# Shaping a helical minibinder against a DjlA-like domain

The starting design is a 92-residue helical minibinder that lays its second and fifth helices against a largely helical face of the target, a co-chaperone DjlA N-terminal domain-containing protein from Chitinophagaceae. All structures here are computed, and every verdict on binding comes from a predicted rating of the interface, not a measurement.

Target: MYTGLLKAPEEGICHLFYYCCMKDGKFEESELDNISDKLVSIGLQKKLNFKDEMRKFKSYQNTITDEDIYLKYLISIINSNNNLALFSWCIELCAADGNISDDEDRLLDRIGNLLNIGDTEQDLIRRLMIQRGKVLQEKAF

Starting design: SELVEVQREMVKNEKLMLIMYDLIIAAVEGLSPEQIEKKMNQLIKDYGVEDEDDKALARQLFEHIKANPPEEVALEALDVIAEFEAERAANN

The two are predicted to dock like this:
């Protein structure tokens, strides 16, 4: 049960990212790389063992029966001081290729609403991140 | 109008365009001017922006972000991108 495994804010952030990027219960390697890179960029690698966190996630992911209850739990343990920044990170990961699928869009709407973010701010961040992702996809850095 | 002109120049360069998006997103997220300035300086380093005129454009955008509501800056940037993409399509 995830409530017994996840207690710290950094665990909540990490597993929220896993859940945002999971497709049909699975991860692509590029998505895992993007998640790890993001966690490093925000300084959470010092508090997390990424192999242990993925092992935890895989141990409970098939037991998630109520998405809203699960997301509310993660949001509660994250206890973010800046919900817009947290939402923006979730969108960044979903929009990495310049597109957001219908399933991701629905999930991001749910997260944004649970974080009490107004529709205008959700729309602006989403639009900006999609355009940013398109530029990144077209670049050969 | 000055904000629009800065954004129009920044979208001509992919590195500056990414900096523009990252700074405006930080403003929408509600980061303080001090946090946004630190982010600008880090982005200039990370993307390898060495041209002094390009650095000045990033600084000018930051000053407009300080002076304007973040929602207005974001909407204007999205309009500038749409204009740029339409002009690019018409010329190619």
């Amino acid at each position: 049960m995830y409530t017994g495994l996840l207690k710290a804010p950094e665990e909540g952030i990490c597993h929220l990212f896993y859940y945002c990027c999971m497709k049909d219960g699975k991860f692509e390697e590029s998505e895992l790389d993007n998640i790890s890179d993001k966690l490093v960029s925000i300084g959470l690698q010092k508090k997390l063992n990424f192999k242990d966190e993925m092992r935890k996630f895989k141990s409970y992911q098939n037991t998630i029966t109520d998405e809203d209850i699960y997301l509310k739990y993660l949001i509660s343990i994250i206890n973010s001081n800046n919900n817009l920044a947290l939402f923006s990170w979730c969108i960044e990961l979903c929009a990495a290729d310049g597109n957001i699928s219908d399933d991701e869009d629905r999930l991001l709407d749910r997260i944004g609403n649970l974080l009490n973010i107004g529709d205008t701010e959700q729309d602006l961040i989403r639009r900006l991140m999609i355009q940013r992702g398109k530029v990144l996809q077209e670049k050969a850095f | 109008s000055e904000l629009v002109e800065v954004q129009r120049e920044m979208v001509k360069n992919e590195k500056l365009m990414l900096i523009m998006y990252d700074l405006i997103i930080a403003a929408v997220e509600g980061l303080s001017p001090e946090q946004i300035e630190k982010k600008m300086n880090q982005l200039i380093k990370d993307y390898g922006v060495e041209d002094e005129d390009d650095k000045a454009l990033a600084r000018q955008l930051f000053e407009h972000i300080k002076a304007n509501p973040p929602e207005e800056v974001a909407l204007e940037a999205l309009d500038v991108i749409a204009e740029f993409e339409a002009e690019r399509a018409a010329n190619n």

Helix 2 runs from the target's Val135 and Lys139, past Arg132 and Leu128, to Asn82 and Ser88. Helix 5 covers the target's Leu124, Arg127 and Leu128. Each round mutates the template, the best design so far, and is compared with it.

## Round 1: Glu29Met

Glu29, on helix 2, rests against the target's Leu84, Ala85 and Ser88, hydrogen bonding to that serine. Methionine here scores below the template. It keeps a backbone hydrogen bond to target Asn82 but packs only on Ala85, so it probably gives up too much without replacing it.

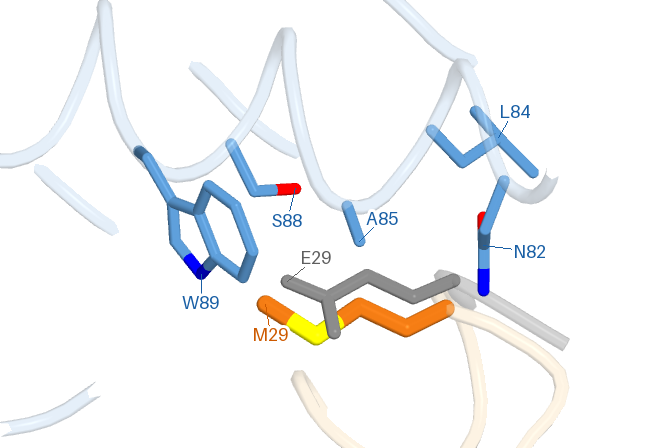
Glu29Met near target Asn82, Leu84, Ala85 and Ser88, with the old side chain gray, the new one orange and target residues blue. Throughout, dashed lines are the polar contacts of just the one model drawn; the text goes by what most predictions agree on, which may be fewer bonds.

## Round 2: Asp22Lys and Tyr47Leu

Asp22, on helix 2, forms a salt bridge with target Arg132, which helix 3's Tyr47 only grazes. The pair is predicted to be severely damaging, and no reliable pose emerges. Placing lysine opposite arginine is the likelier culprit, though neither mutation is tested alone.

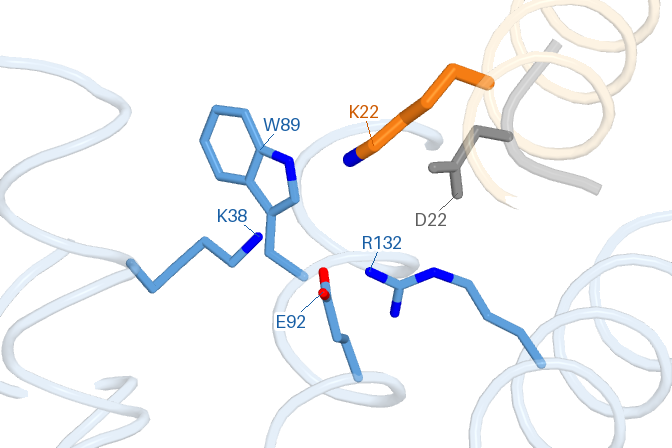
Asp22Lys with target Lys38, Trp89, Glu92 and Arg132.

## Round 3: Tyr47Phe

Tyr47, at the fringe of target Arg132, loses just its hydroxyl. The change is predicted to be tolerated. Phenylalanine makes no lasting contact with the target, suggesting the hydroxyl matters little. The template stays.

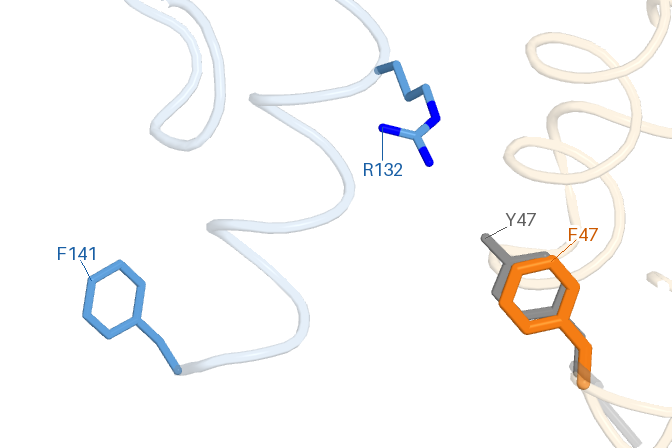
Tyr47Phe with target Arg132 and Phe141.

## Round 4: Glu14Arg

Glu14, early in helix 2, leans on the target's Val135 and Lys139. Arginine is computed to be favorable and enters the template. It donates a hydrogen bond to the Val135 backbone, while binder Arg88 gains a salt bridge with target Glu138. That bridge also appeared without benefit in round 3, so the hydrogen bond is the likelier help, despite the like charge of Lys139 nearby.

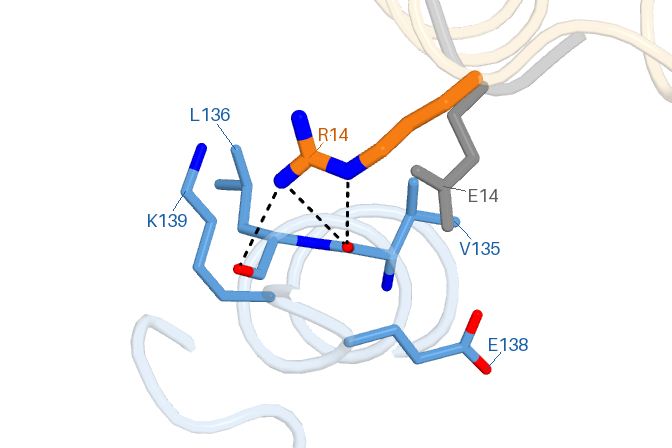
Glu14Arg with target Val135, Leu136, Glu138 and Lys139.

## Round 5: Asp22Ser and Glu29Asn

Asp22 pairs with target Arg132, and Glu29 contacts target Ala85 and Ser88. The double mutant scores far below the template. Asn29 still hydrogen bonds to Ser88 but trades Ala85 for Leu84, and Ser22 offers Arg132 only a neutral hydrogen bond. The missing charge pair may account for much of the drop.

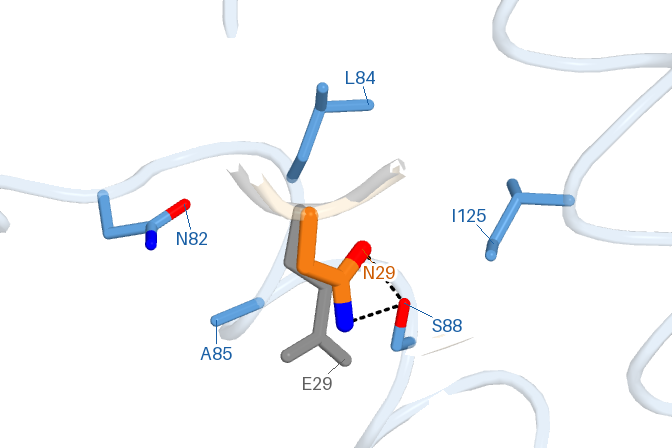
Glu29Asn with target Asn82, Leu84, Ala85, Ser88 and Ile125.

## Round 6: Glu71Thr and Leu78Arg

On helix 5, Glu71 touches target Leu124, while Leu78 lies on Arg127 and Leu128. The calculation strongly disfavors these mutations. Thr71 still reaches Leu124, but Arg78 brings a positive charge beside Arg127, and both it and binder Ile24 lose contact with Leu128. Repulsion and poorer hydrophobic cover are plausible causes.

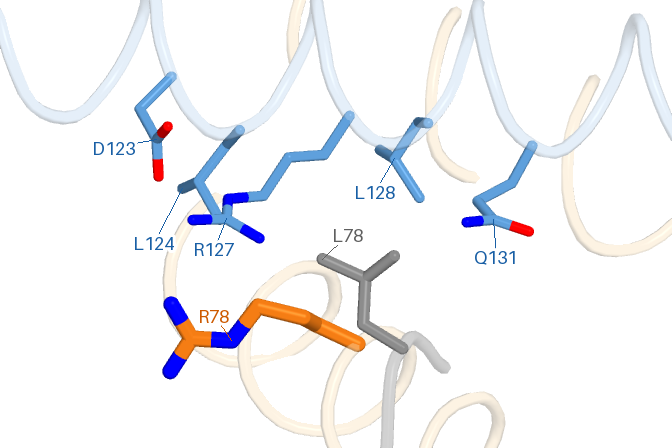
Leu78Arg with target Asp123, Leu124, Arg127, Leu128 and Gln131.

## Round 7: Glu29Asp and Leu78Trp

Glu29, against target Ala85 and Ser88, gets shorter, while Leu78, against target Arg127 and Leu128, gets bulkier. The predicted effect is sharply negative. Asp29 keeps the hydrogen bonds but loses the packing, and Trp78 swaps Leu128 for Gln131. Either loss could be responsible.

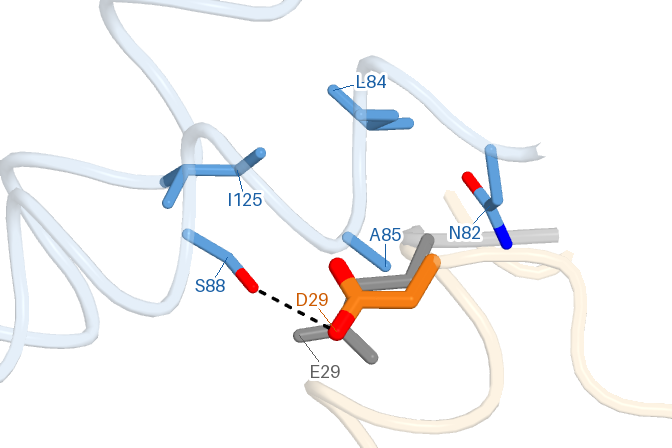
Glu29Asp with target Asn82, Leu84, Ala85, Ser88 and Ile125.

## Round 8: Tyr21Arg and Leu78Phe

Tyr21, midway along helix 2, spans the target's Leu128, Gln131 and Arg132, and Leu78 shares Leu128. This combination is computed to be highly unfavorable. No dependable pose is found, so we can only guess that arginine repels Arg132 or that phenylalanine fits poorly.

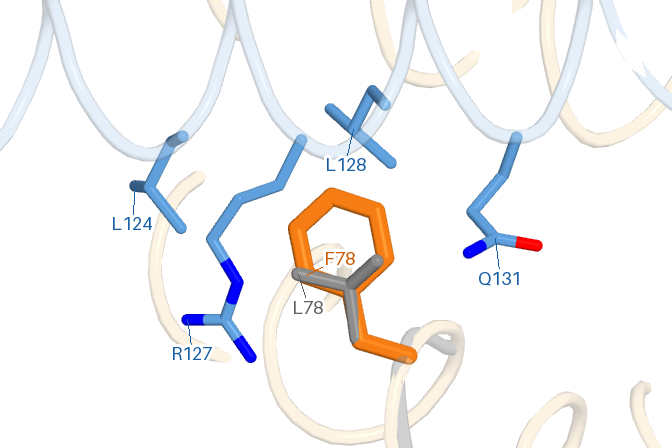
Leu78Phe, with the variant laid onto the earlier design's pose, beside target Leu124, Arg127, Leu128 and Gln131.

## Round 9: Met17Tyr and Glu29Ile

Met17, on helix 2, touches only target Val135, and Glu29 sits against target Ala85 and Ser88. The pair is predicted to be advantageous, and both are carried forward. Tyr17 extends to target Phe141, which the binder's Arg14 and Phe84 now also contact. Ile29 gives up the Ser88 hydrogen bond but covers Leu84 and Ala85. Better nonpolar packing at either end could explain the gain.

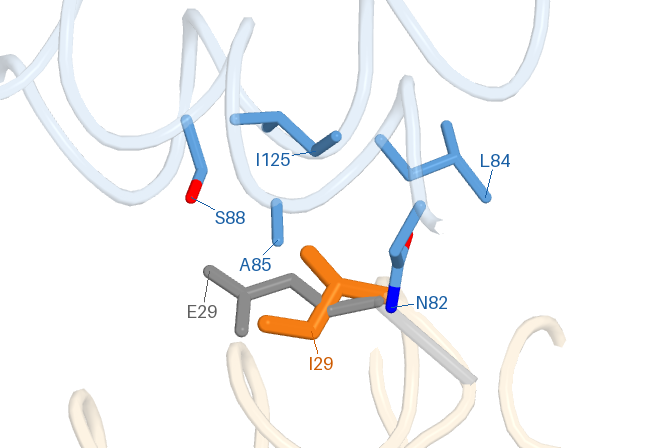
Glu29Ile with target Asn82, Leu84, Ala85, Ser88 and Ile125.

## Round 10: Tyr21Asp

Tyr21's ring lies across the target's Leu128, Gln131 and Arg132. Aspartate scores about level with the template, which is retained. Only the Arg132 contact survives. Perhaps the ring adds little, or a negative charge near arginine offsets the lost packing.

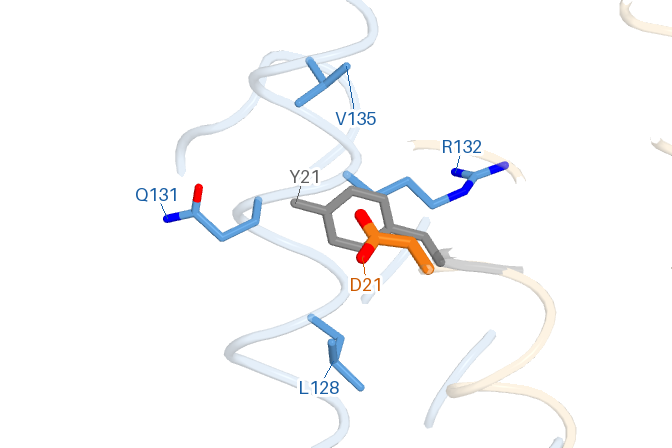
Tyr21Asp with target Leu128, Gln131, Arg132 and Val135.

## Round 11: Tyr21Leu and Ile29Thr

Tyr21 still covers target Leu128, Gln131 and Arg132, while Ile29 meets target Leu84 and Ala85. The calculation favors the double mutant, making it the new template. Leu21 keeps Gln131 and Arg132, Thr29 adds Ile125, and binder Tyr17 now hydrogen bonds to Gln131. Smaller side chains may let the helix settle closer, although the credit cannot be divided.

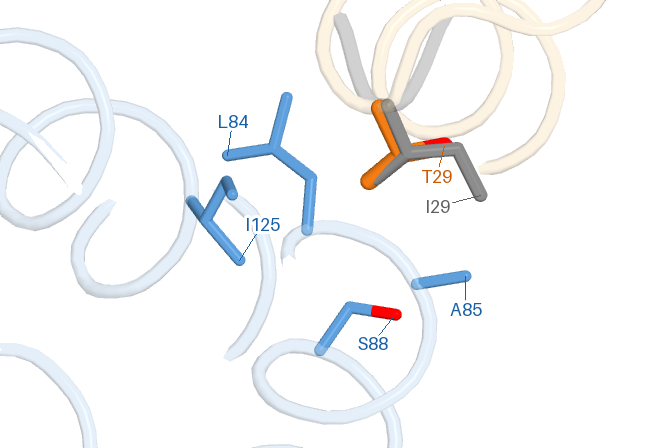
Ile29Thr with target Leu84, Ala85, Ser88 and Ile125.

## Round 12: Thr29Val

Thr29 nestles among the target's Leu84, Ala85 and Ile125. With valine, the predicted effect is neutral, and threonine stays. The contacts are identical, which suggests that the small branched shape matters more than the hydroxyl.

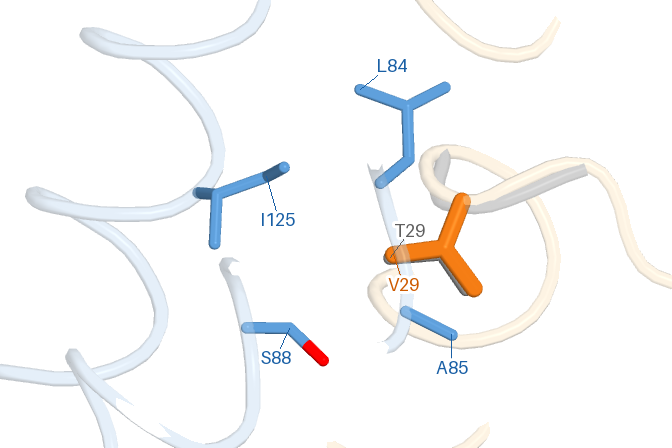
Thr29Val with target Leu84, Ala85, Ser88 and Ile125.

## Round 13: Asp22Ser and Glu71Arg

Asp22 bridges to target Arg132, and Glu71 rests on target Leu124 near the like-charged Glu121. Together the mutations score well below the template, a large drop. Arg71 leaves Leu124 for Thr120, Ser22 again reduces the salt bridge to a hydrogen bond, and the binder's Tyr17 and Phe84 slip off target Phe141. The lost bridge, shared with round 5, is a natural suspect.

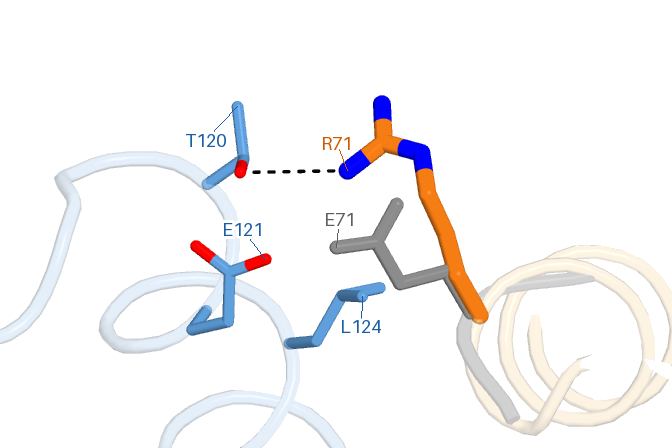
Glu71Arg with target Thr120, Glu121 and Leu124.

## Round 14: Tyr17Asn and Leu18Phe

Tyr17 engages the target's Gln131, Val135 and Phe141, and its neighbor Leu18 sits on Val135 and Leu136. The pair is computed to be unfavorable. Phe18 adds contact with Arg132, but Asn17 hardly reaches Val135 and loses its other partners, which probably outweighs that addition.

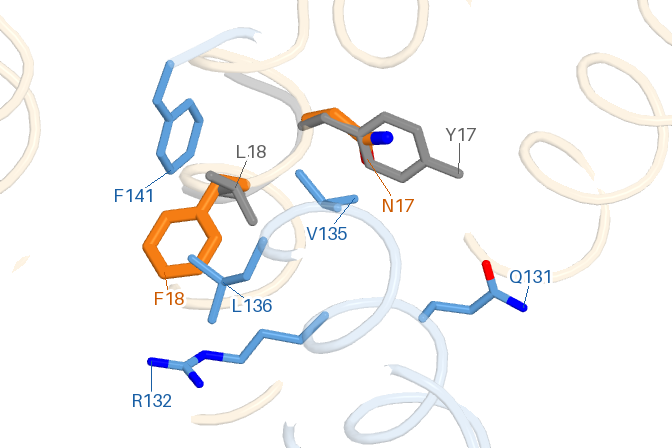
Leu18Phe and Tyr17Asn with target Gln131, Arg132, Val135, Leu136 and Phe141.

## Round 15: Lys12Leu and Tyr17Phe

Lys12, on helix 1, just brushes target Phe141, while Tyr17 packs there and hydrogen bonds to target Gln131. These mutations are disfavored by the calculation. Leu12 makes no sustained contact. Phe17 keeps Val135 and Phe141, but both it and binder Glu85 lose their hydrogen bonds to Gln131. The tyrosine hydroxyl likely matters, though it is not tested alone.

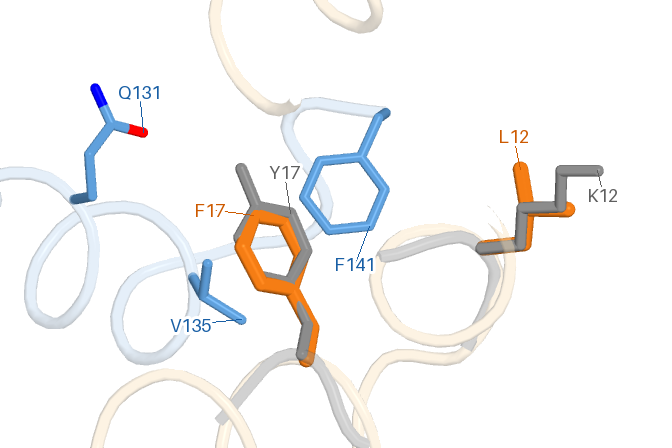
Tyr17Phe and Lys12Leu with target Gln131, Val135 and Phe141.

## Round 16: Leu75Asp

Leu75, on helix 5, meets target Leu124. Aspartate is predicted to be damaging. It scarcely touches that leucine, and a short, charged side chain is presumably poor cover for a greasy surface.

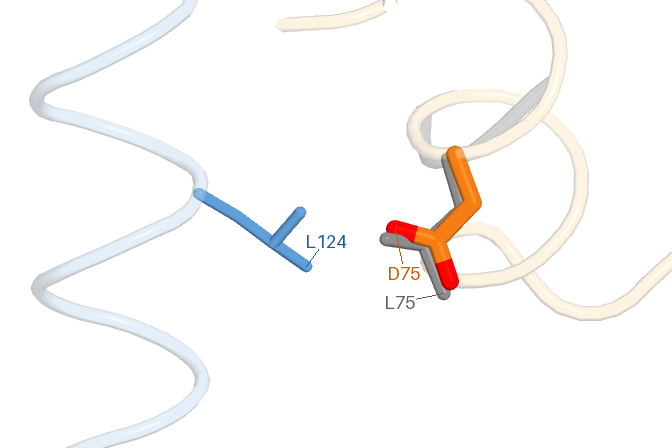
Leu75Asp with target Leu124.

## Round 17: Leu21Ile

Leu21 lies against the target's Gln131 and Arg132. Its isomer is predicted to be tolerated, leaving the template unchanged. Ile21 picks up target Leu128, but binder Ile24 loses it and Thr29 loses target Ile125, so the shifts may cancel.

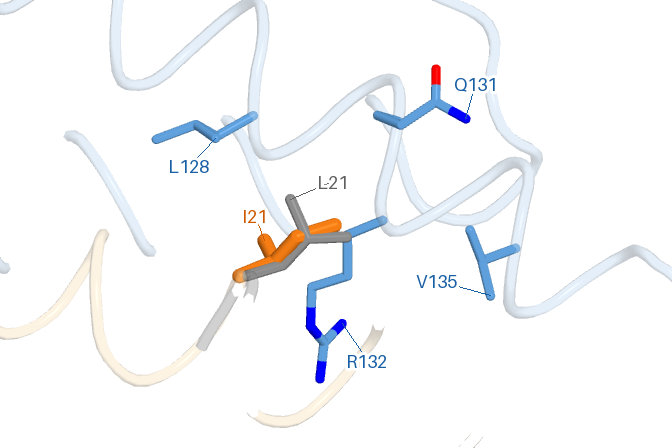
Leu21Ile with target Leu128, Gln131, Arg132 and Val135.

## What this target wants

The best design comes from round 11 and carries Glu14Arg, Met17Tyr, Tyr21Leu and Glu29Thr. It scores far above the start, with a confidently predicted interface.

Final design: SELVEVQREMVKNRKLYLIMLDLIIAAVTGLSPEQIEKKMNQLIKDYGVEDEDDKALARQLFEHIKANPPEEVALEALDVIAEFEAERAANN

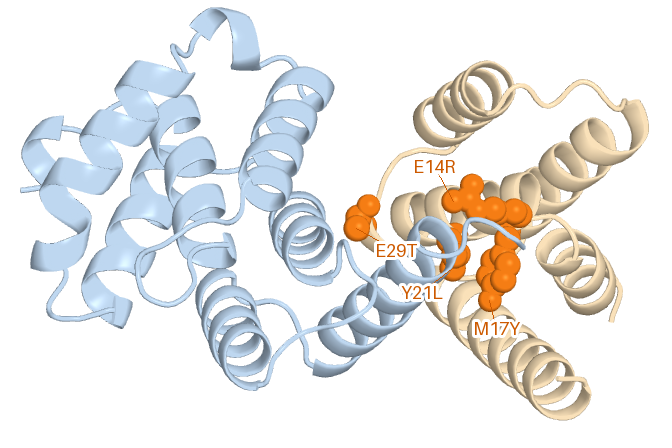
The final complex, target pale blue and binder pale orange, with side chains that differ from the start as orange spheres.

The predictions favor a hydrophobic core with polar anchors. On helix 2, that means arginine at 14 to bond with the target's backbone around Val135, tyrosine at 17 to span target Gln131 and Phe141, and aspartate at 22 opposite target Arg132. Position 29 suits a small branched residue, threonine or valine, against target Leu84, Ala85 and Ile125. Position 21 is more forgiving: isoleucine matches leucine, and aspartate matches tyrosine.

The binder's Leu18, Ile24, Ile25 and Val28 supply nonpolar packing along helix 2, while Leu75 and Leu78 on helix 5 cover target Leu124 and Leu128.

The calculations argue against aspartate at 75 and methionine at 29. They also warn against removing Asp22, putting large or charged residues at 78, and placing positive charges beside target Arg127 or Arg132, though those warnings rest on paired mutations.